# Mutating a minibinder against a Rhodocyclales lipoprotein

A lone histidine sits in a loop of the target, a lipoprotein SmpA/OmlA domain-containing protein from Rhodocyclales. Nearby strands and a second loop form much of the remaining site, faced by a helical, 91-residue minibinder. All structures and effects on binding described here are computed predictions, not laboratory measurements.

Target: MIVVAMFALTACASHGTRFDMADVEAMQPGVTTYDEAVQKLGKPKAQNFAADGSKTVTWIYATALGARGTKIAFDKDGKMVRIMSKVE

Starting binder, the first lead: NHHLSPGEKRARRANSRRLKREVFQIFKDLRERRGEFKSKREMIRALRRAIRRHERFLKQAKNPDFRLVLKLLIKASKDEIRKLEAEIAAQ

Folding the sequences together gives this model.
Amino acid sequence: MIVVAMFALTACASHGTRFDMADVEAMQPGVTTYDEAVQKLGKPKAQNFAADGSKTVTWIYATALGARGTKIAFDKDGKMVRIMSKVE
Amino acid sequence: NHHLSPGEKRARRANSRRLKREVFQIFKDLRERRGEFKSKREMIRALRRAIRRHERFLKQAKNPDFRLVLKLLIKASKDEIRKLEAEIAAQ
Repeated sequence: MIVVAMFALTACASHGTRFDMADVEAMQPGVTTYDEAVQKLGKPKAQNFAADGSKTVTWIYATALGARGTKIAFDKDGKMVRIMSKVE
Repeated sequence: NHHLSPGEKRARRANSRRLKREVFQIFKDLRERRGEFKSKREMIRALRRAIRRHERFLKQAKNPDFRLVLKLLIKASKDEIRKLEAEIAAQ
């Protein structure tokens, strides 16, 4: 254990499903689909739909020792447009 | 602040209790695994960092449930620090 045992503690009880920010950063605009994002990040916490069928989708994961979240935009065909925000 | 029906008020209170139980379980698990920290002071430092992260996130969070979770995590972290400090003083 090179850092500290703290990341083992963050794998226990949480609000939301654990996801790795590296998986978010590996996603490709125009290629990655919403369905693939759900497979990698788990069930989203929120979605906001626009009239044109596009949406922004939010994933959140929080523990006693930290939190992370990302908001990702998808077009009407379910293709990723961009990562709107990352917080950790 | 809103004129909620009795059913909506009941659902809101039930959801709040559920989130409080979730945070209680998070900290119960943390306390059961506190031996994974090198010392009580290391655990306090980790909790202080966590408070800063949760407070920063709270400034951006819009979802009411997540805002409540963050507030509960911050409060529980502060309470846990207070307990750890008392334990150190009693050694």

Each design mutates the current lead and is compared with it. Residues belong to the binder unless labelled as the target's.

## Design 1

Q: H54 in helix 2 hydrogen-bonds to the backbone of target T63 and G66, while L73 in helix 3 grazes target A62, T63 and A64. What do H54Y and L73R do?

A: The design ranks far lower. In a different pose, Y54 has no steady contact and R73 reaches target A67 and E88. Arginine may suit the leucine's snug position poorly, but neither mutation is isolated.

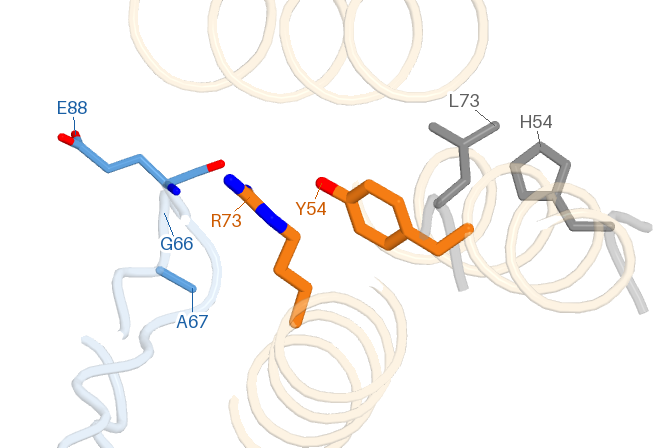
L73R and H54Y near target G66, A67 and E88, with the old binder laid onto the new pose (old side chains gray, new orange, target blue). Here and below, any dashes link polar atoms that lie close in one sampled model; the description keeps to bonds found in a majority of the models.

## Design 2

Q: E22 in helix 1 packs against target H15 and hydrogen-bonds to it. How does the charge reversal E22K fare?

A: It ranks about the same, so the lead stays. K22 keeps the packing, loses the hydrogen bond and lies near the like charge of target K45. That bond appears dispensable.

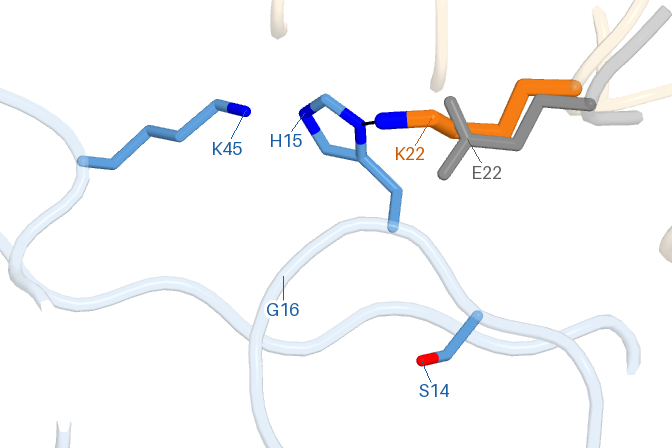
E22K beside target H15 and K45.

## Design 3

Q: R33 brushes target C12, loop residue F37 rests on target M6 and L65, R56 bonds to target E88's backbone, and F57 covers target A67, R68, G69 and V87. What follows from R33V, F37M, R56L and F57H?

A: A far lower ranking. The pose changes, V33 only skims target L65, and the others hold no steady contact. Replacing both phenylalanines at once may remove too much packing.

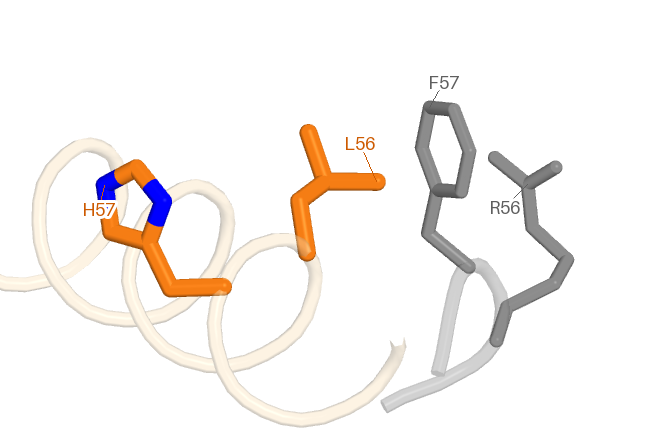
F57H and R56L, with the old binder laid onto the new pose and no target residue close enough to draw.

## Design 4

Q: L30 and L47 lightly touch target A64 and L65, E36 has no steady partner, and F66 in helix 3 packs on target H15 and I60. What about L30I, E36Q, L47Y and F66Y?

A: Together they rank far lower. I30 and Y47 pack on target L65, Y66 keeps the same partners, and H54 stops packing on target G66. These contacts do not explain so large a drop.

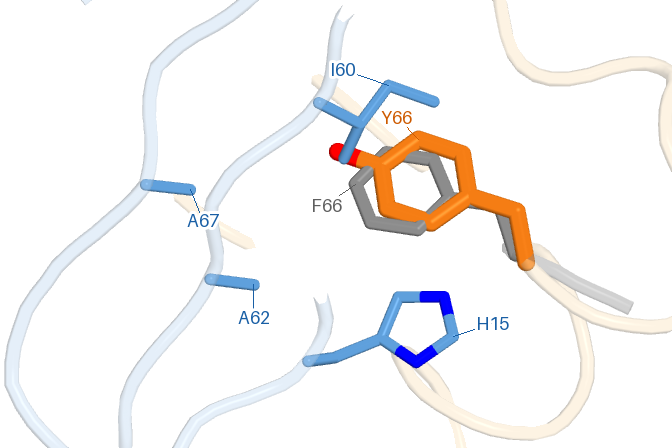
F66Y among target H15, I60, A62 and A67.

## Design 5

Q: Q25 grazes target A13, L47 and R53 lie at the edge of target L65, and V69 packs on target H15. How do Q25E, L47D, R53L and V69I fare?

A: They rank far lower, and the binder cannot be placed reliably. A charged aspartate beside the target's greasy L65 is one possible cause.

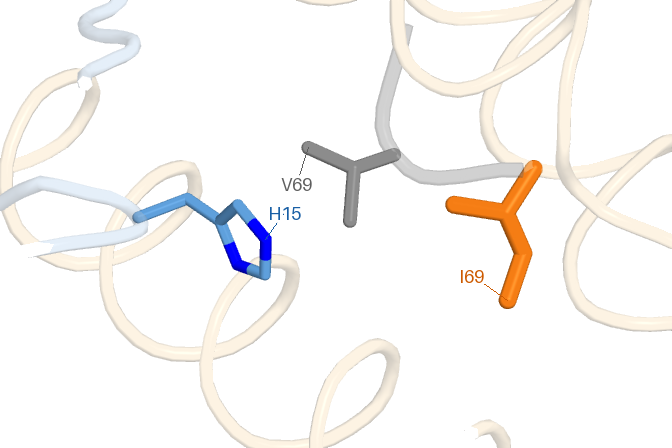
V69I near target H15, with the variant laid onto the earlier pose.

## Design 6

Q: R33 in helix 1 brushes target C12, and F66 lies against target H15 and I60. What do R33K and F66H do?

A: This design ranks higher and becomes the current lead. K33 hydrogen-bonds to the backbone of target T10 and A11, while H66 packs on target K45, T58 and I60. E36 also bonds to target T10, and F57 reaches target I60. The added backbone bonds may help, though the credit cannot be divided.

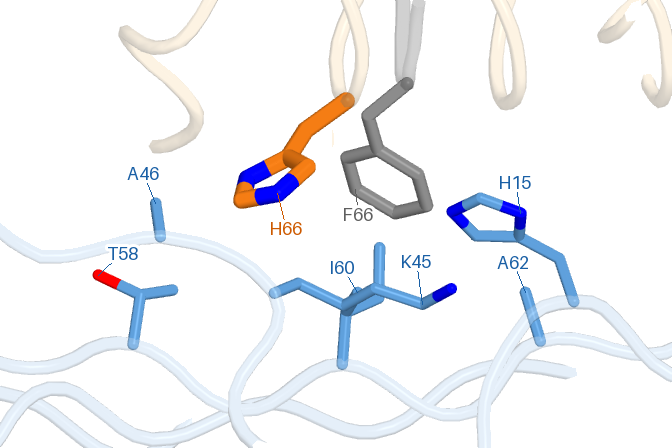
F66H near target H15, K45, T58 and I60.

## Design 7

Q: Loop residue N63 makes only glancing contact with target A46. What happens with N63D?

A: It ranks far lower. D63 still just grazes target A46, and L30 loses its packing on target A64. A charge without a partner may be costly in this pose.

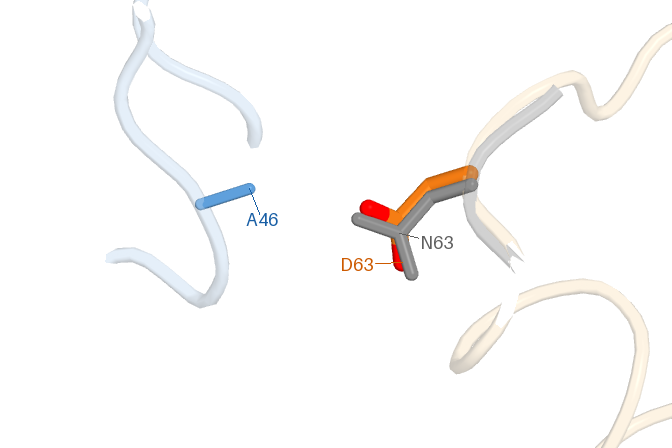
N63D beside target A46.

## Design 8

Q: N15 has no steady partner, E36 bonds to target T10, H54 bonds to target T63 and G66, and H66 packs on target K45, T58 and I60. What comes of N15Q, E36K, H54F and H66F?

A: The combination ranks lower. The binder sits differently, with no new side chain in steady contact. Losing the hydrogen bonds of E36 and H54 together may contribute.

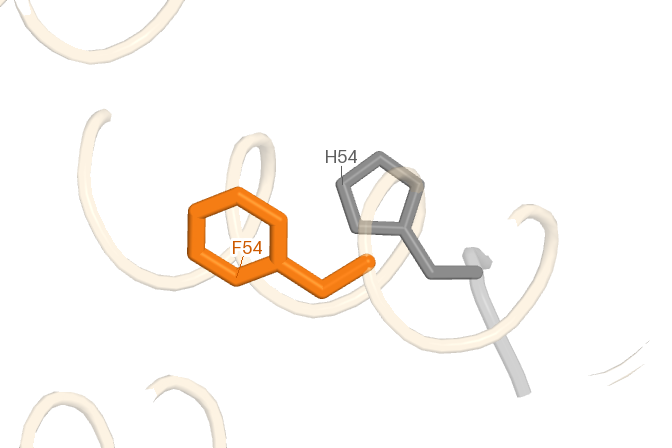
H54F, with the old binder laid onto the new pose and no target residue within drawing range.

## Design 9

Q: E22 bonds to target H15, F27 packs on target A64, L47 skims target A64 and L65, and R56 bonds to target E88's backbone. What do E22Y, F27Y, L47Y and R56K do?

A: The ranking is far lower, with no dependable pose. The added tyrosines may crowd the target's loops.

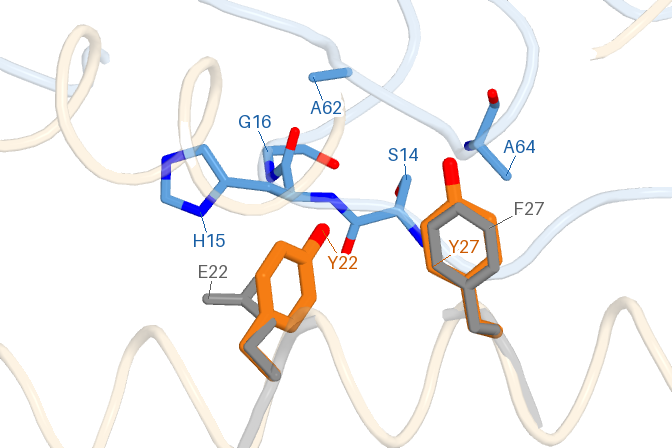
E22Y and F27Y near target H15 and A64, with the variant laid onto the earlier pose.

## Design 10

Q: In helix 1, I26 covers target A13, S14 and A64, F27 meets target A64, and K33 bonds to target T10 and A11. V69 rests on target H15. How do I26L, F27A, K33D and V69E fare?

A: They rank far lower, and the binder's placement is uncertain. Shrinking F27 and making V69 charged plausibly strip away nonpolar packing.

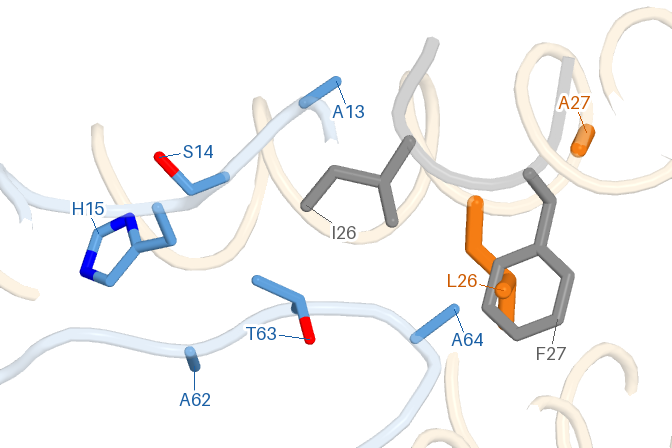
I26L and F27A near target A13, S14 and A64, with the variant laid onto the earlier pose.

## Design 11

Q: L73 makes only faint contact with target A62, T63 and A64. What does L73H do?

A: It ranks far lower, and no reliable pose emerges. Alongside L73R, this suggests that the position needs a nonpolar side chain, perhaps to hold the binder's helices together.

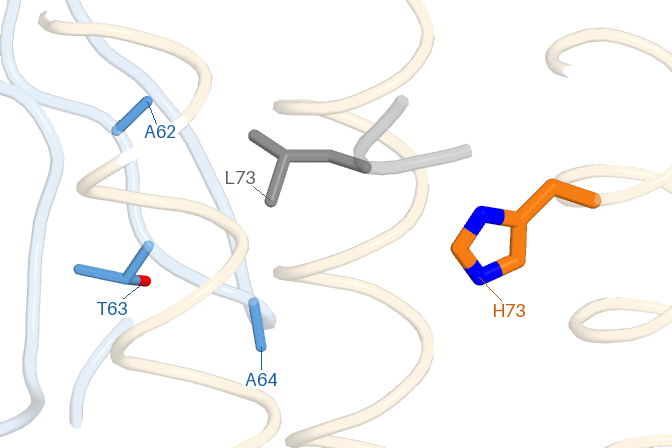
L73H near target A62, T63 and A64, with the variant laid onto the earlier pose.

## Design 12

Q: H54 packs on target A64 and G66 and bonds to the backbone of target T63 and G66. What does H54Y do alone?

A: The ranking is essentially unchanged, and the lead stays. Y54 has no steady contact and the pose differs, so the histidine may favor one pose without being essential. This casts suspicion on L73R in design 1.

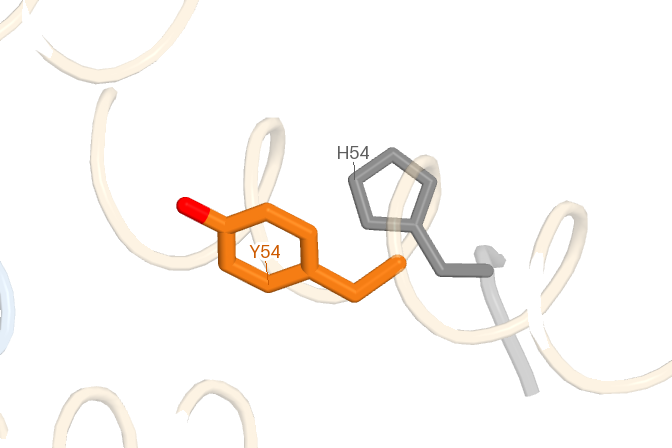
H54Y, with the old binder laid onto the new pose and no target residue near enough to show.

## Design 13

Q: E32 has no steady partner, K33 bonds to target T10 and A11, F57 spans target I60, A67 to G69 and V87, and N63 grazes target A46. What follows from E32A, K33R, F57Q and N63D?

A: The design ranks higher and takes over as the current lead. In a shifted pose, R33 packs on target F7, Q57 bonds to target A67's backbone, and D63 forms a hydrogen bond with target T58 and a salt bridge with target K71. N15 gains a bond to target K45, while E36 and H54 lose theirs to the backbone of target T10 and T63, respectively. Unlike in design 7, the aspartate has a positive partner, which may explain why it now fits, although no mutation earns sole credit.

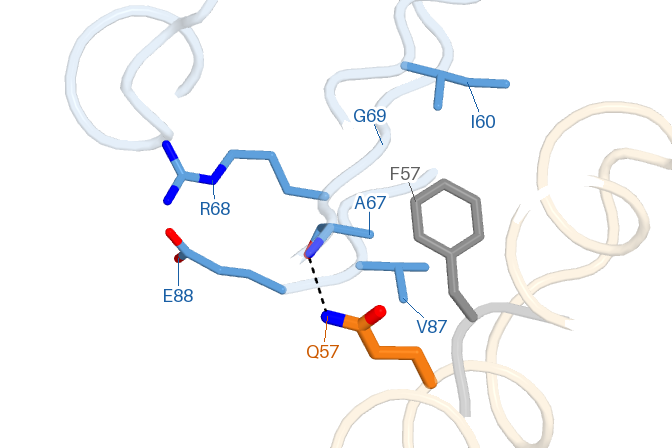
F57Q near target I60, A67, V87 and E88.

## Design 14

Q: H66 now packs on target I60, G69 and V87. What does H66F do?

A: It ranks higher and is carried forward. F66 keeps those partners and adds target A67 and R68, while Q60 gains a bond to target K86's backbone. The nonpolar ring probably suits the strand surface that F57 once covered, an opening absent from the lead behind design 8.

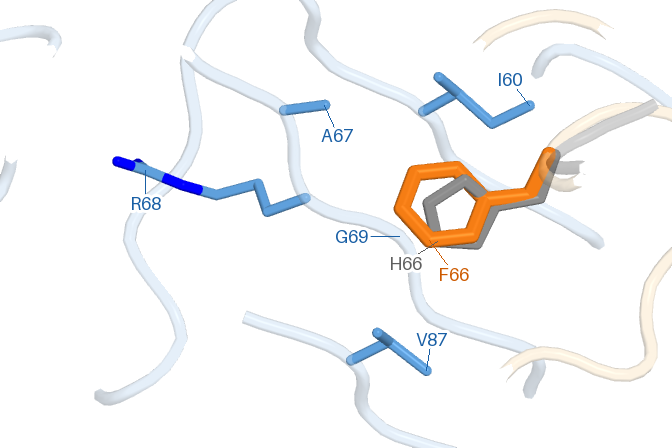
H66F against target I60, A67, R68, G69 and V87.

## Design 15

Q: A50 packs on target L65, R53 bonds to that leucine's backbone, A61 skims target V87, and F66 covers the strand surface. How do A50W, R53F, A61V and F66Q fare?

A: They rank far lower, without a trustworthy pose. Tryptophan may crowd target L65, and glutamine gives up the aromatic packing.

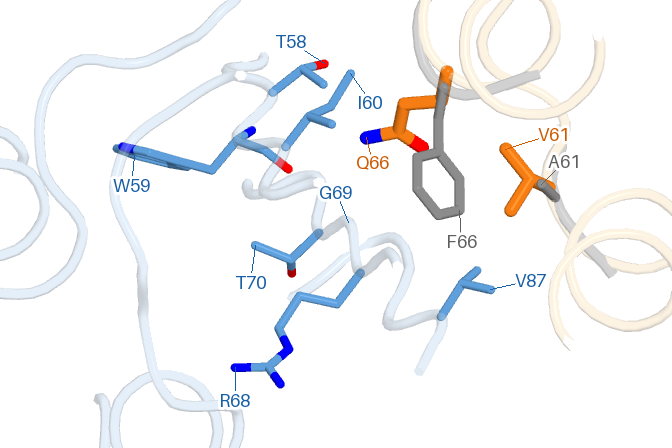
F66Q and A61V near target I60, G69 and V87, with the variant laid onto the earlier pose.

## Design 16

Q: L30 packs on target A64, and Q60 in helix 2 rests on target V87 while bonding to target K86's backbone. What about L30I and Q60N?

A: The pair ranks lower. I30 adds contact with target L65, but A46 loses its own, and N60 has no steady partner. Asparagine may be too short to reach the strand.

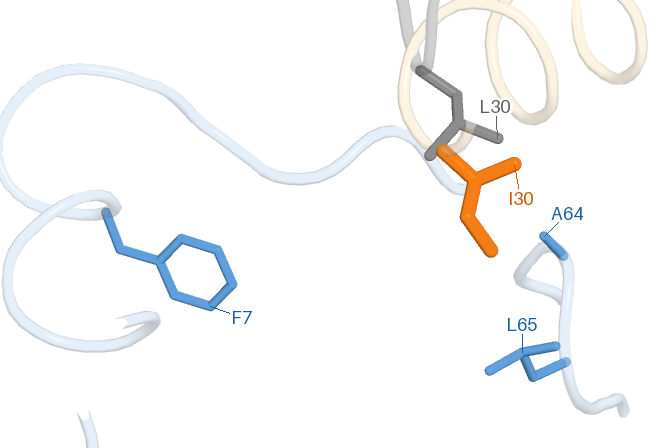
L30I near target F7, A64 and L65.

## Design 17

Q: R49 has no steady partner, A61 skims target V87, D63 engages target T58 and K71, and F66 covers the strand surface. What do R49H, A61I, D63N and F66Y do?

A: This set ranks far lower. I61 packs on target V87, and Y66 bonds to target G69's backbone but covers less surface. N63 loses steady contact, while N15 and L19 let go of target K45. The missing salt bridge is a plausible contributor.

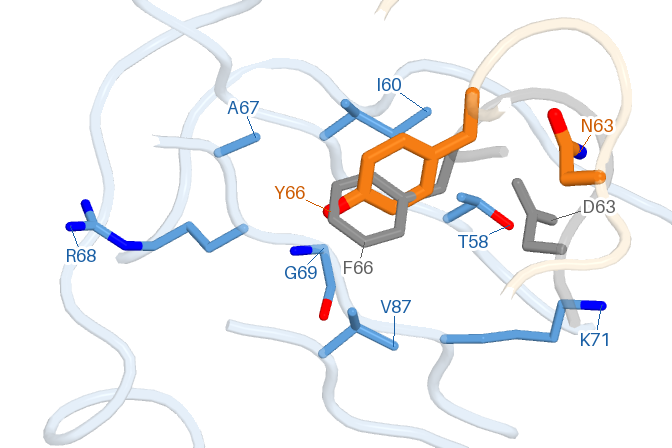
F66Y and D63N near target T58, I60, G69 and K71.

## What this target wants

Design 14 is the overall best, ranking far higher than the start with a confidently predicted interface. Its net mutations are E32A, F57Q and N63D, since positions 33 and 66 return to their original residues.

Final binder: NHHLSPGEKRARRANSRRLKREVFQIFKDLRARRGEFKSKREMIRALRRAIRRHERQLKQAKDPDFRLVLKLLIKASKDEIRKLEAEIAAQ

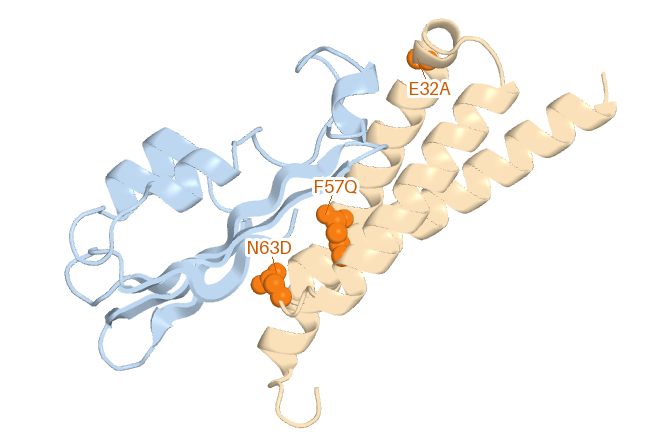
The final complex, with the target pale blue, the binder pale orange and side chains that differ from the start as orange spheres.

The predictions favor nonpolar packing around target A64 and L65, supplied by I26, F27, L30, A46, L47 and A50. On the strands, they favor phenylalanine at 66 over target I60, G69 and V87, with glutamines at 57 and 60 long enough to reach the target's backbone. Aspartate at 63 appears useful when the pose pairs it with target K71. L19 and E22 meet target H15, although position 22 also tolerates lysine.

The predictions disfavor polar replacements for L73 and an unpartnered charge at 63. Less certainly, since these mutations come in groups, they argue against tyrosine or aspartate at 47, tryptophan at 50, a shorter side chain at 60, and tyrosine or glutamine at 66.